# Reading a minibinder's interface with ComGF

A proline sits on a strand of the target, a ComGF family competence protein from Bacillus, with binder side chains gathered around its ring. Nearby lie a histidine, several arginines and helices offering both nonpolar and acidic surface. What should a binder set against them?

Target sequence: MVYMFIAGTAVSMFHLFLSPAVNEDDIRPEEWTITAEQMLKECKEAEDIKVKNNGRVLELKNSLGDAVRYEPYRTLIRKRVNSKGHMPMLQHVKRVKFRLEDHHVIFDVIGLNGKKYRAAFPIYHSG

Starting binder sequence: SKELIKIIHIIEHIVLSKFTKTLEKIYKEIYKIDEENEQELYIKNQEYFHAKKKYITFRTFFKQLKILLNQ

Here is the predicted structure of the unmutated complex.
């Protein structure tokens, strides 16, 4: 029984590799989770967290003192460090909104497929 | 069993670290690209997200496997 379930799971994972290109506009739930985890890790020790550009930009100072900026770029959310670079964080994004609420950063995304995604990042430093 | 779960964690670490090293390599390549070079950035974005999809697939597999074995 367990062997059959493991085999079925492996076949399902293999089918994900073979997914057709017609699903290009979809933010996978797992992709969303990974992006949110990466941003949570950065926000966890950040200082001077600010929301700018009417909720479109998140800025913070990381533990090394670098200025980090998450911003929309075409259909991506990209990360920049000290006003330089292009680090893709999430693709297939139609709209992004950041908000500061009760010691949390609220991160809302609408994908190109219209699906909505939300995460909340606790802020441990005042700012 | 705890012994089987320990073996799964070792295999998970080996497999996922290979993918994270690939993702780090692509990030370093992107950092070297002139921000105005939209063609090269597009190509590298596609490489990055393709590698990220593989990483996500295997990470999900190991997560599901550990849930199953914890029953």
């Amino acid at each position: 029984m367990v062997y059959m379930f493991i085999a079925g799971t492996a076949v399902s994972m293999f089918h994900l590799f073979l997914s057709p290109a017609v699903n290009e506009d979809d933010i996978r739930p797992e992709e969303w989770t990974i992006t949110a985890e990466q941003m949570l890790k950065e926000c966890k020790e950040a200082e001077d967290i600010k929301v700018k550009n009417n909720g479109r930009v998140l800025e913070l100072k990381n533990s090394l003192g670098d200025a980090v900026r998450y911003e929309p770029y075409r259909t991506l959310i990209r990360k920049r460090v000290n006003s330089k670079g292009h680090m893709p964080m999430l693709q297939h994004v139609k709209r992004v909104k950041f908000r500061l609420e009760d010691h949390h950063v609220i991160f809302d995304v609408i994908g190109l497929n219209g699906k909505k995604y939300r995460a909340a990042f606790p802020i441990y430093h005042s700012g | 069993s705890k012994e089987l779960i320990k073996i799964i964690h070792i295999i998970e670490h080996i497999v996922l670290s290979k993918f994270t090293k690939t993702l780090e390599k692509i990030y370093k390549e992107i950092y070297k690209i002139d921000e105005e070079n939209e063609q090269e950035l597009y190509i590298k974005n596609q490489e990055y997200f393709h590698a990220k999809k593989k990483y996500i697939t295997f990470r999900t597999f190991f997560k599901q496997l550990k849930i199953l074995l914890n029953q």

The binder has 71 residues, arranged as two helices joined by a loop. Its Y27, I30, Y48 and F49 surround that proline, target P88. Each variant is made from the best design so far, called the parent, and compared with it. All structures and binding effects here, however believable, are computed rather than measured.

## 1. T60D

Binder T60, on the second helix, only grazes target E30. What happens if it becomes aspartate?

Prediction: The effect is negative, and the parent stays. The variant has no reliable pose, so its contacts are unknown. A carboxylate beside E30 may be repelled, and aspartate is also a poor helix former.

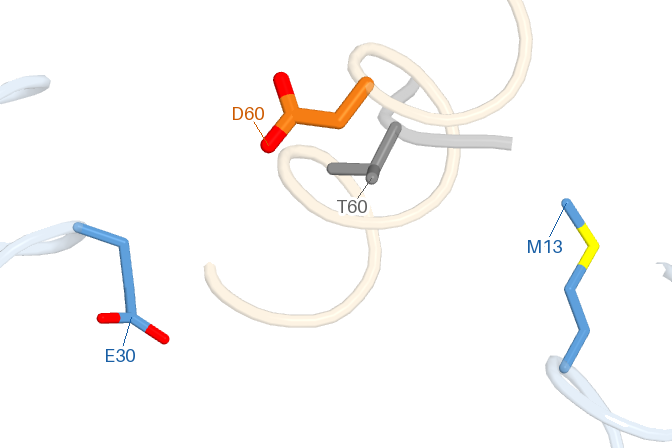
T60D near target M13 and E30, with the old side chain gray, the new one orange and target residues blue. These views use one predicted model apiece and draw its polar contacts as dashes; only those that persist from model to model count as bonds in the text.

## 2. F58Y

Binder F58, also on the second helix, has no lasting contact with the target. Does adding a hydroxyl matter?

Prediction: Computed affinity is about the same, and the parent is kept. Y58 brushes target H15. Binder T57 trades target F17 for L18, while binder F61 trades target M13 for F14, exchanges of nonpolar partners that may cancel out.

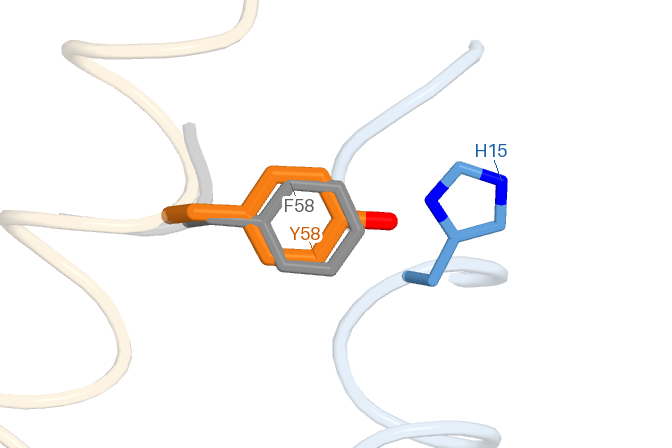
F58Y beside target H15, with the old binder superimposed on the new pose.

## 3. K52G, T60D and F61L

Along the binder's second helix, K52 hydrogen-bonds to the backbone of target M89, T60 skims target E30, and F61 rests on target T9 and M13. What if they become glycine, aspartate and leucine?

Prediction: Modelled affinity falls, and none is retained. No dependable pose emerges. T60D was unfavorable alone and could suffice to explain this. Glycine also removes a hydrogen-bonding side chain and may loosen the helix, but the separate costs are unknown.

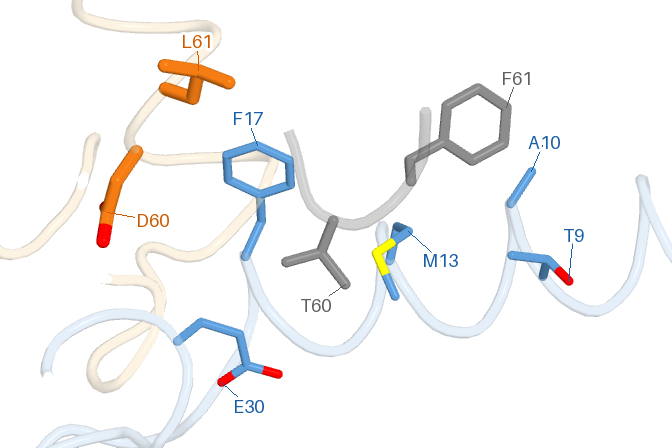
F61L and T60D near target T9, M13 and E30, with the variant overlaid on the parent's pose.

## 4. K54E

Binder K54, on the second helix, has no regular partner on the target. What does reversing its charge do?

Prediction: The effect is neutral, so lysine stays. E54 just reaches target V22, and presumably neither charge is engaged enough to count.

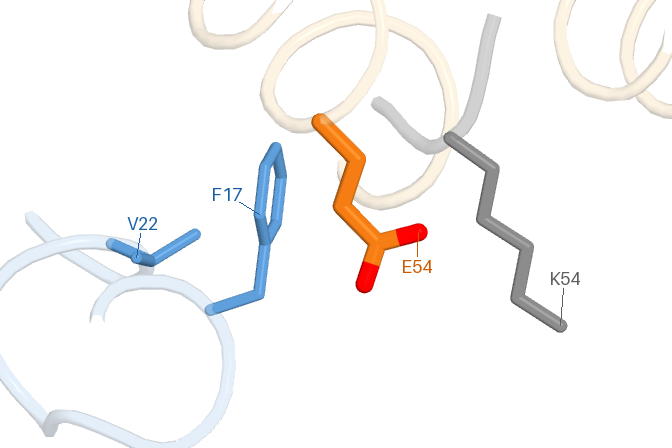
K54E with target F17 and V22.

## 5. I56V

Binder I56 lies against E30, E31 and I34 on a target helix. How does valine, one carbon smaller, fare?

Prediction: Expected affinity holds level, and the parent remains. V56 keeps target E30 and I34 but leaves E31, while binder L4 meets target V2 and binder T60 settles against E30. These small losses and gains may balance.

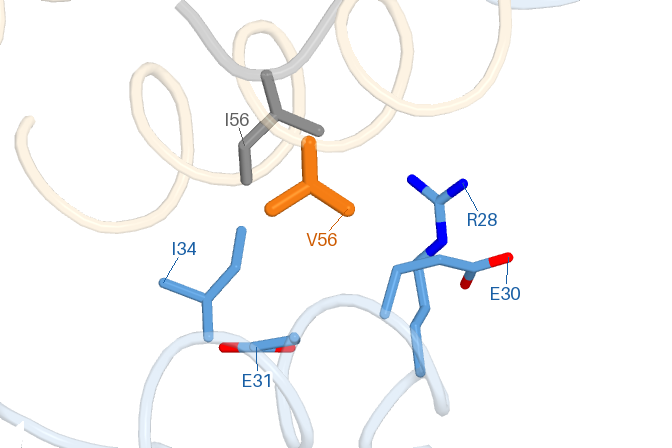
I56V among target R28, E30, E31 and I34.

## 6. E35D, Y48F and K53R

In the binder's loop, E35 forms a salt bridge with target R80 and a hydrogen bond to the backbone of G85. On the second helix, Y48 covers target P88, and K53 has no persistent contact. What follows from shortening the acid, removing the hydroxyl and swapping lysine for arginine?

Prediction: Modelled affinity rises, and this variant becomes the parent. D35 pairs with target R78 and R80, and F48 stays on P88. R53 bonds to the backbone of target D26, forms a salt bridge with E31, and lies against both E31 and the like-charged R28. The added polar contacts offer a plausible explanation, though no single substitution can take the credit.

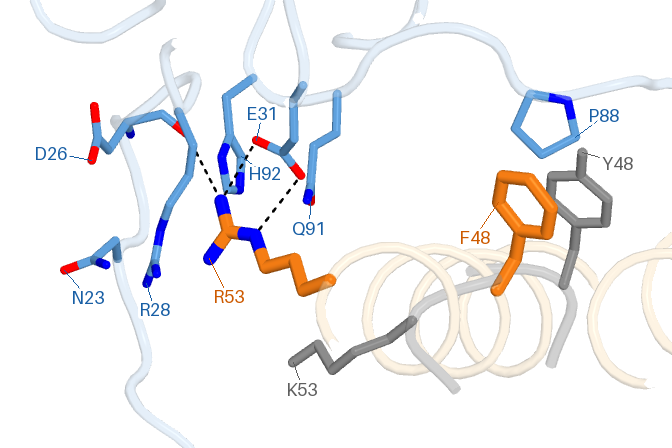
K53R and Y48F with target residues including D26, R28, E31 and P88.

## 7. L41W

Early in the second helix, binder L41 touches target Y73 and H86. How does tryptophan suit these aromatic neighbors?

Prediction: The substitution has a negative effect and is dropped. With no trustworthy pose to inspect, we can only suspect that this parent has trouble accommodating the larger ring.

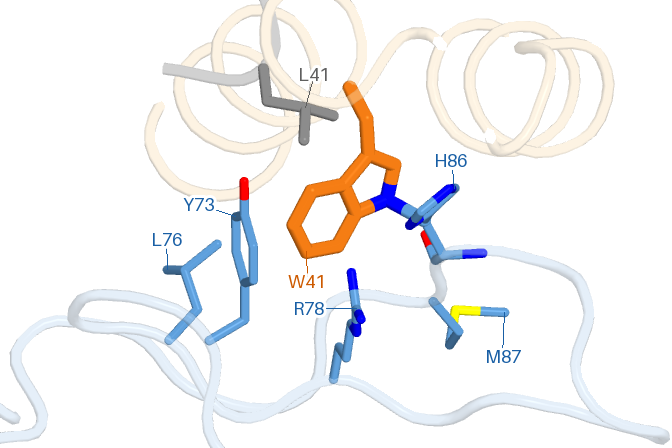
L41W near target Y73, L76 and H86.

## 8. Y31L, F49P and R53M

Binder Y31, on the first helix, touches target G85. Binder F49 nestles among target L76, P88, M89, L90 and Q91, while R53 engages target D26, R28 and E31. What do leucine, proline and methionine do in their places?

Prediction: Computed affinity falls steeply, and the parent stands. The binder cannot be placed with confidence. F49P is a natural suspect, since proline removes a well-surrounded ring and disrupts helical hydrogen bonding, but the other substitutions may contribute.

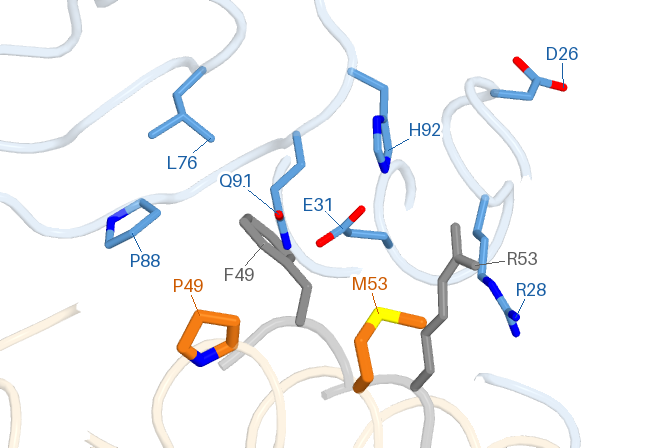
R53M and F49P with target residues including D26, E31, L76 and P88.

## 9. F19W, D35W and R53K

Binder F19, on the first helix, lacks a steady partner. Binder D35 pairs with target R78 and R80, and R53 with target E31. What comes of two tryptophans and a return to lysine?

Prediction: The effect is strongly negative, and all three are discarded. No clear pose is available. Tryptophan cannot replace the loop's salt bridges, and lysine at 53 made no stable contact earlier, so lost charge pairing is one possible cause.

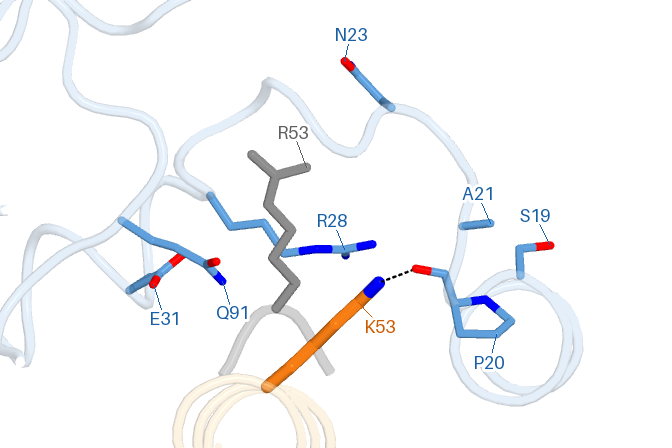
R53K near target N23, R28, E31 and Q91.

## 10. F49Y

Binder F49 sits between target L76 and the strand running from P88 to Q91. Does a hydroxyl on this ring make a difference?

Prediction: There is a large fall in expected affinity, so phenylalanine stays. The variant yields no reliable contacts. A likely reason is that this snug, largely nonpolar site offers the hydroxyl neither room nor a bond to repay its loss of water. Compare position 58, where the same substitution on an unengaged ring changed little.

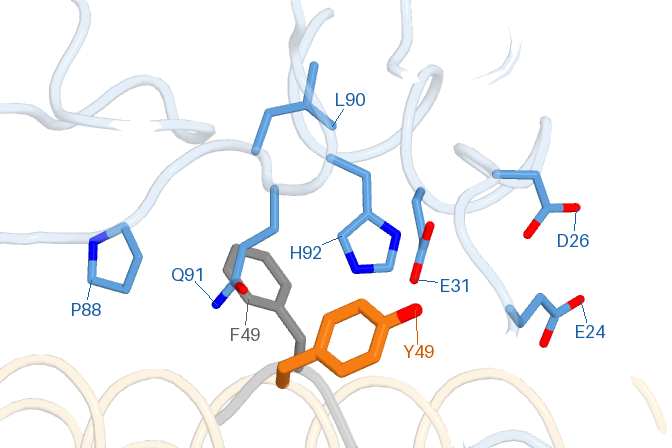
F49Y with target residues including P88, L90 and Q91.

## 11. I11M, K54R and F58W

Binder I11 on the first helix, and K54 and F58 on the second, make no consistent contact with the target. Do longer or larger side chains change anything?

Prediction: Modelled affinity hardly moves, and the parent is retained. None of the new residues finds a lasting partner, which probably explains the indifference.

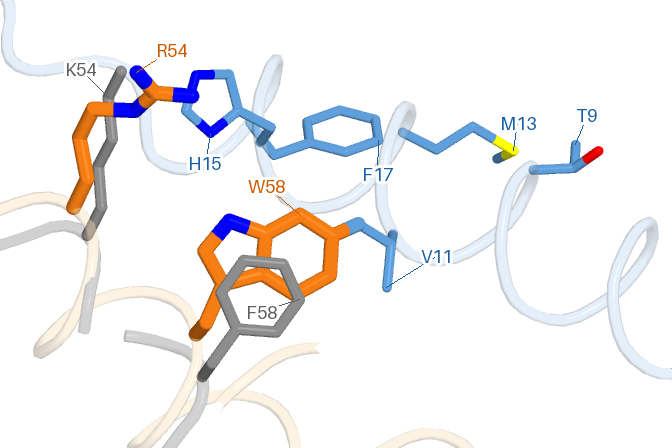
F58W and K54R near target M13, H15 and F17.

## 12. I56A

Binder I56 still leans on target E30, E31 and I34. What happens when it is cut back to a methyl group?

Prediction: The effect is strongly positive, and A56 passes into the new parent. Alanine touches only target E30, so the contacts alone do not explain the gain. Isoleucine and valine both branch next to the backbone, whereas alanine favors a helix and may sit more easily against the glutamates. That would fit valine's lack of effect.

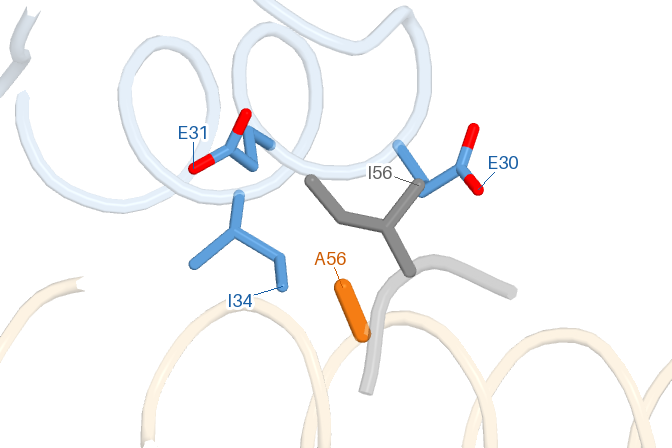
I56A against target E30, E31 and I34.

## 13. L41W

In the parent carrying A56, binder L41 contacts target H86. How does tryptophan fare here?

Prediction: Computed affinity falls sharply, and leucine is kept. W41 reaches target Y73, L76 and H86, but the binder shifts. Binder N45 gains target P88 while losing its packing and hydrogen bond with H86, and binder D35 loses its salt bridge to target R80. The ring appears to gain its contacts at its neighbors' expense.

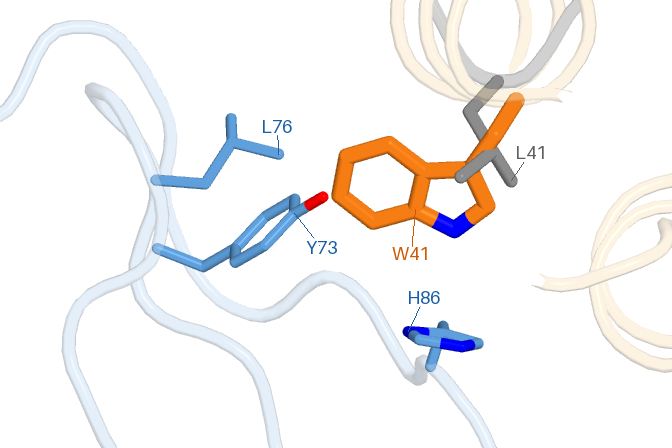
L41W with target Y73, L76 and H86.

## 14. R53E, F61M and L65E

Binder R53 now forms salt bridges with target E24, D26 and E31, close to R28. Farther along the helix, F61 meets target T9 and M13, and L65 meets target F5. What do two glutamates and a methionine do here?

Prediction: The net effect is roughly neutral, and the parent continues. E53 sits near the like charge of target E31 but hydrogen-bonds to Q91. M61 lies on target S12, M13 and L16, and E65 grazes target F5 and T9. Binder K52 and T60 gain packing on target E31 and E30, respectively. Compensation is possible, but arginine at 53 does not appear indispensable.

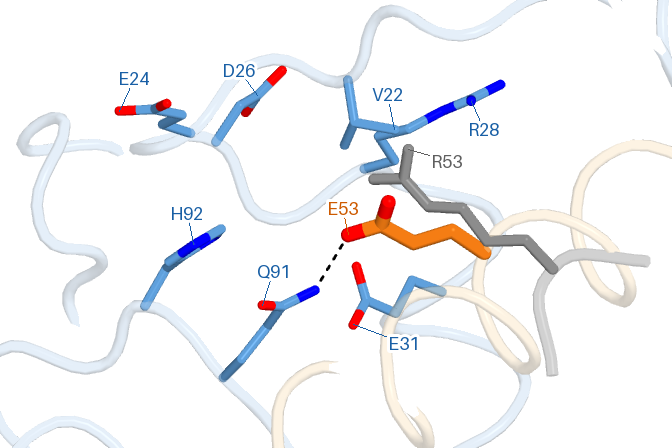
R53E among target E24, D26, R28, E31 and Q91.

## 15. F48Y

Binder F48 rests on target P88. What if it regains its original hydroxyl?

Prediction: Expected affinity is essentially unchanged, and F48 stays. Tyrosine covers P88 too, suggesting that the ring is what matters. This hints that the gain in variant 6 owed more to the other substitutions, although the parent has changed since then.

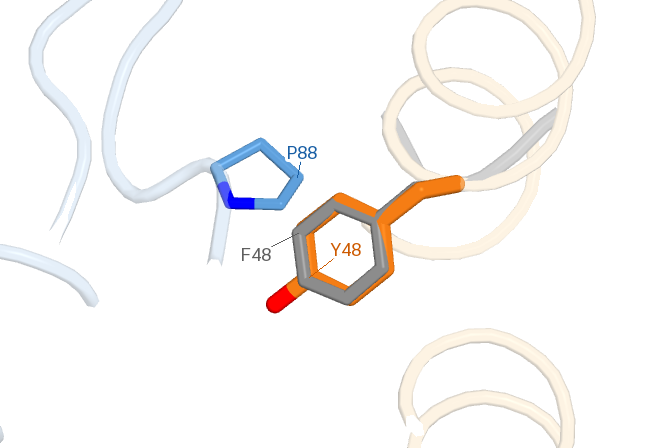
F48Y beside target P88.

## 16. N45D

Binder N45, on the second helix, touches target L76 and H86 and hydrogen-bonds to the histidine. What does an acid of the same shape do?

Prediction: Modelled affinity rises, making this variant the parent. D45 preserves those contacts, and binder A56 adds target E31. A carboxylate may accept a stronger hydrogen bond from H86 and suit the arginine-rich surface nearby, though the contacts themselves show little difference.

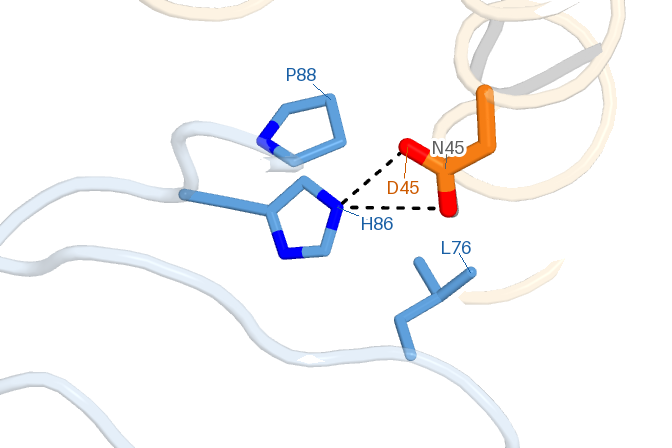
N45D with target L76, H86 and P88.

## 17. L41W

Binder L41 still lies on target H86, now one helical turn from D45. What does tryptophan do in this setting?

Prediction: Computed affinity stays about level, so the parent keeps leucine. W41 contacts target Y73 and H86, binder E38 gains a hydrogen bond to Y73, and D45 reaches target P88. Perhaps D45 holds this region in place better than asparagine did. The cost of tryptophan depends on the parent, but in none does it bring a predicted gain.

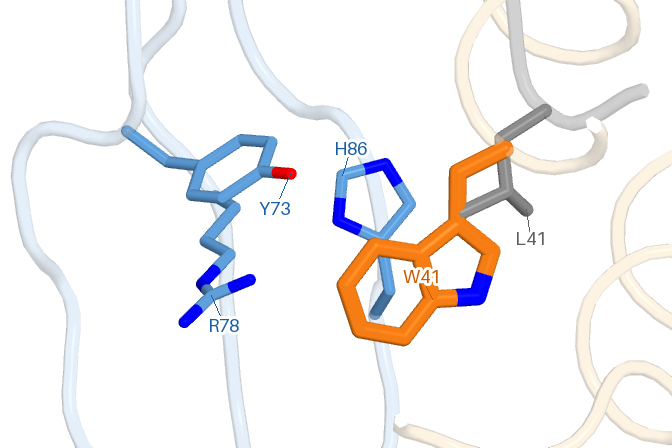
L41W near target Y73, R78 and H86.

## What does this target want?

The best design is variant 16, which carries E35D, N45D, Y48F, K53R and I56A. Its predicted affinity is far above that of the start, and its interface is modelled with confidence.

Final binder sequence: SKELIKIIHIIEHIVLSKFTKTLEKIYKEIYKIDDENEQELYIKDQEFFHAKRKYATFRTFFKQLKILLNQ

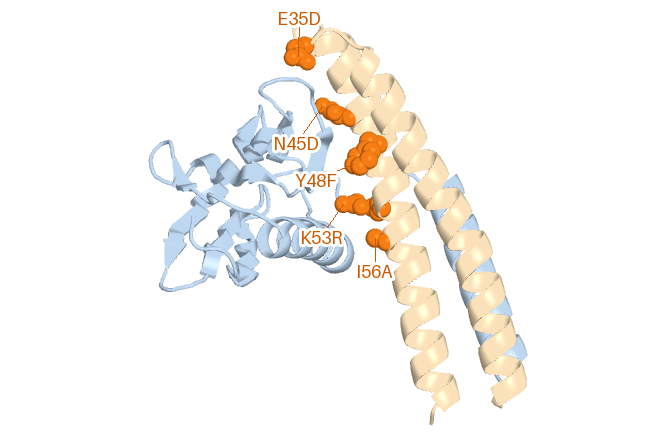
The final complex, with the target pale blue, the binder pale orange and side chains that differ from the start as orange spheres.

The predictions favor a nonpolar cluster around target P88, built from binder Y27, I30, F48 and F49. Position 49 calls for phenylalanine, while 48 accepts tyrosine as well. Binder Y27 and K52 add hydrogen bonds to the backbone of target P88 and M89, respectively.

Beside this cluster, the favored design presents acids: binder D45 to target H86, D35 to target R80, and E38 to target R74. Of these, only D45 has a predicted benefit shown in isolation. Leucine is sufficient at binder position 41.

Against target E30 and E31, the predictions strongly favor a small alanine at 56 over a branched side chain. Binder R53 pairs with target D26 and E31, though it can be replaced alongside other substitutions. Beyond it, binder R59 pairs with target E37, while T57, F58, F61, L65, L68 and L69 follow the target's nonpolar N-terminal helix, a stretch that seems fairly tolerant of change.

The predictions argue against a hydroxyl on the ring at 49, aspartate at 60 and tryptophan at 41. Glycine at 52, proline at 49 and loss of the acid at 35 also look risky, although each was seen only in combination with other substitutions.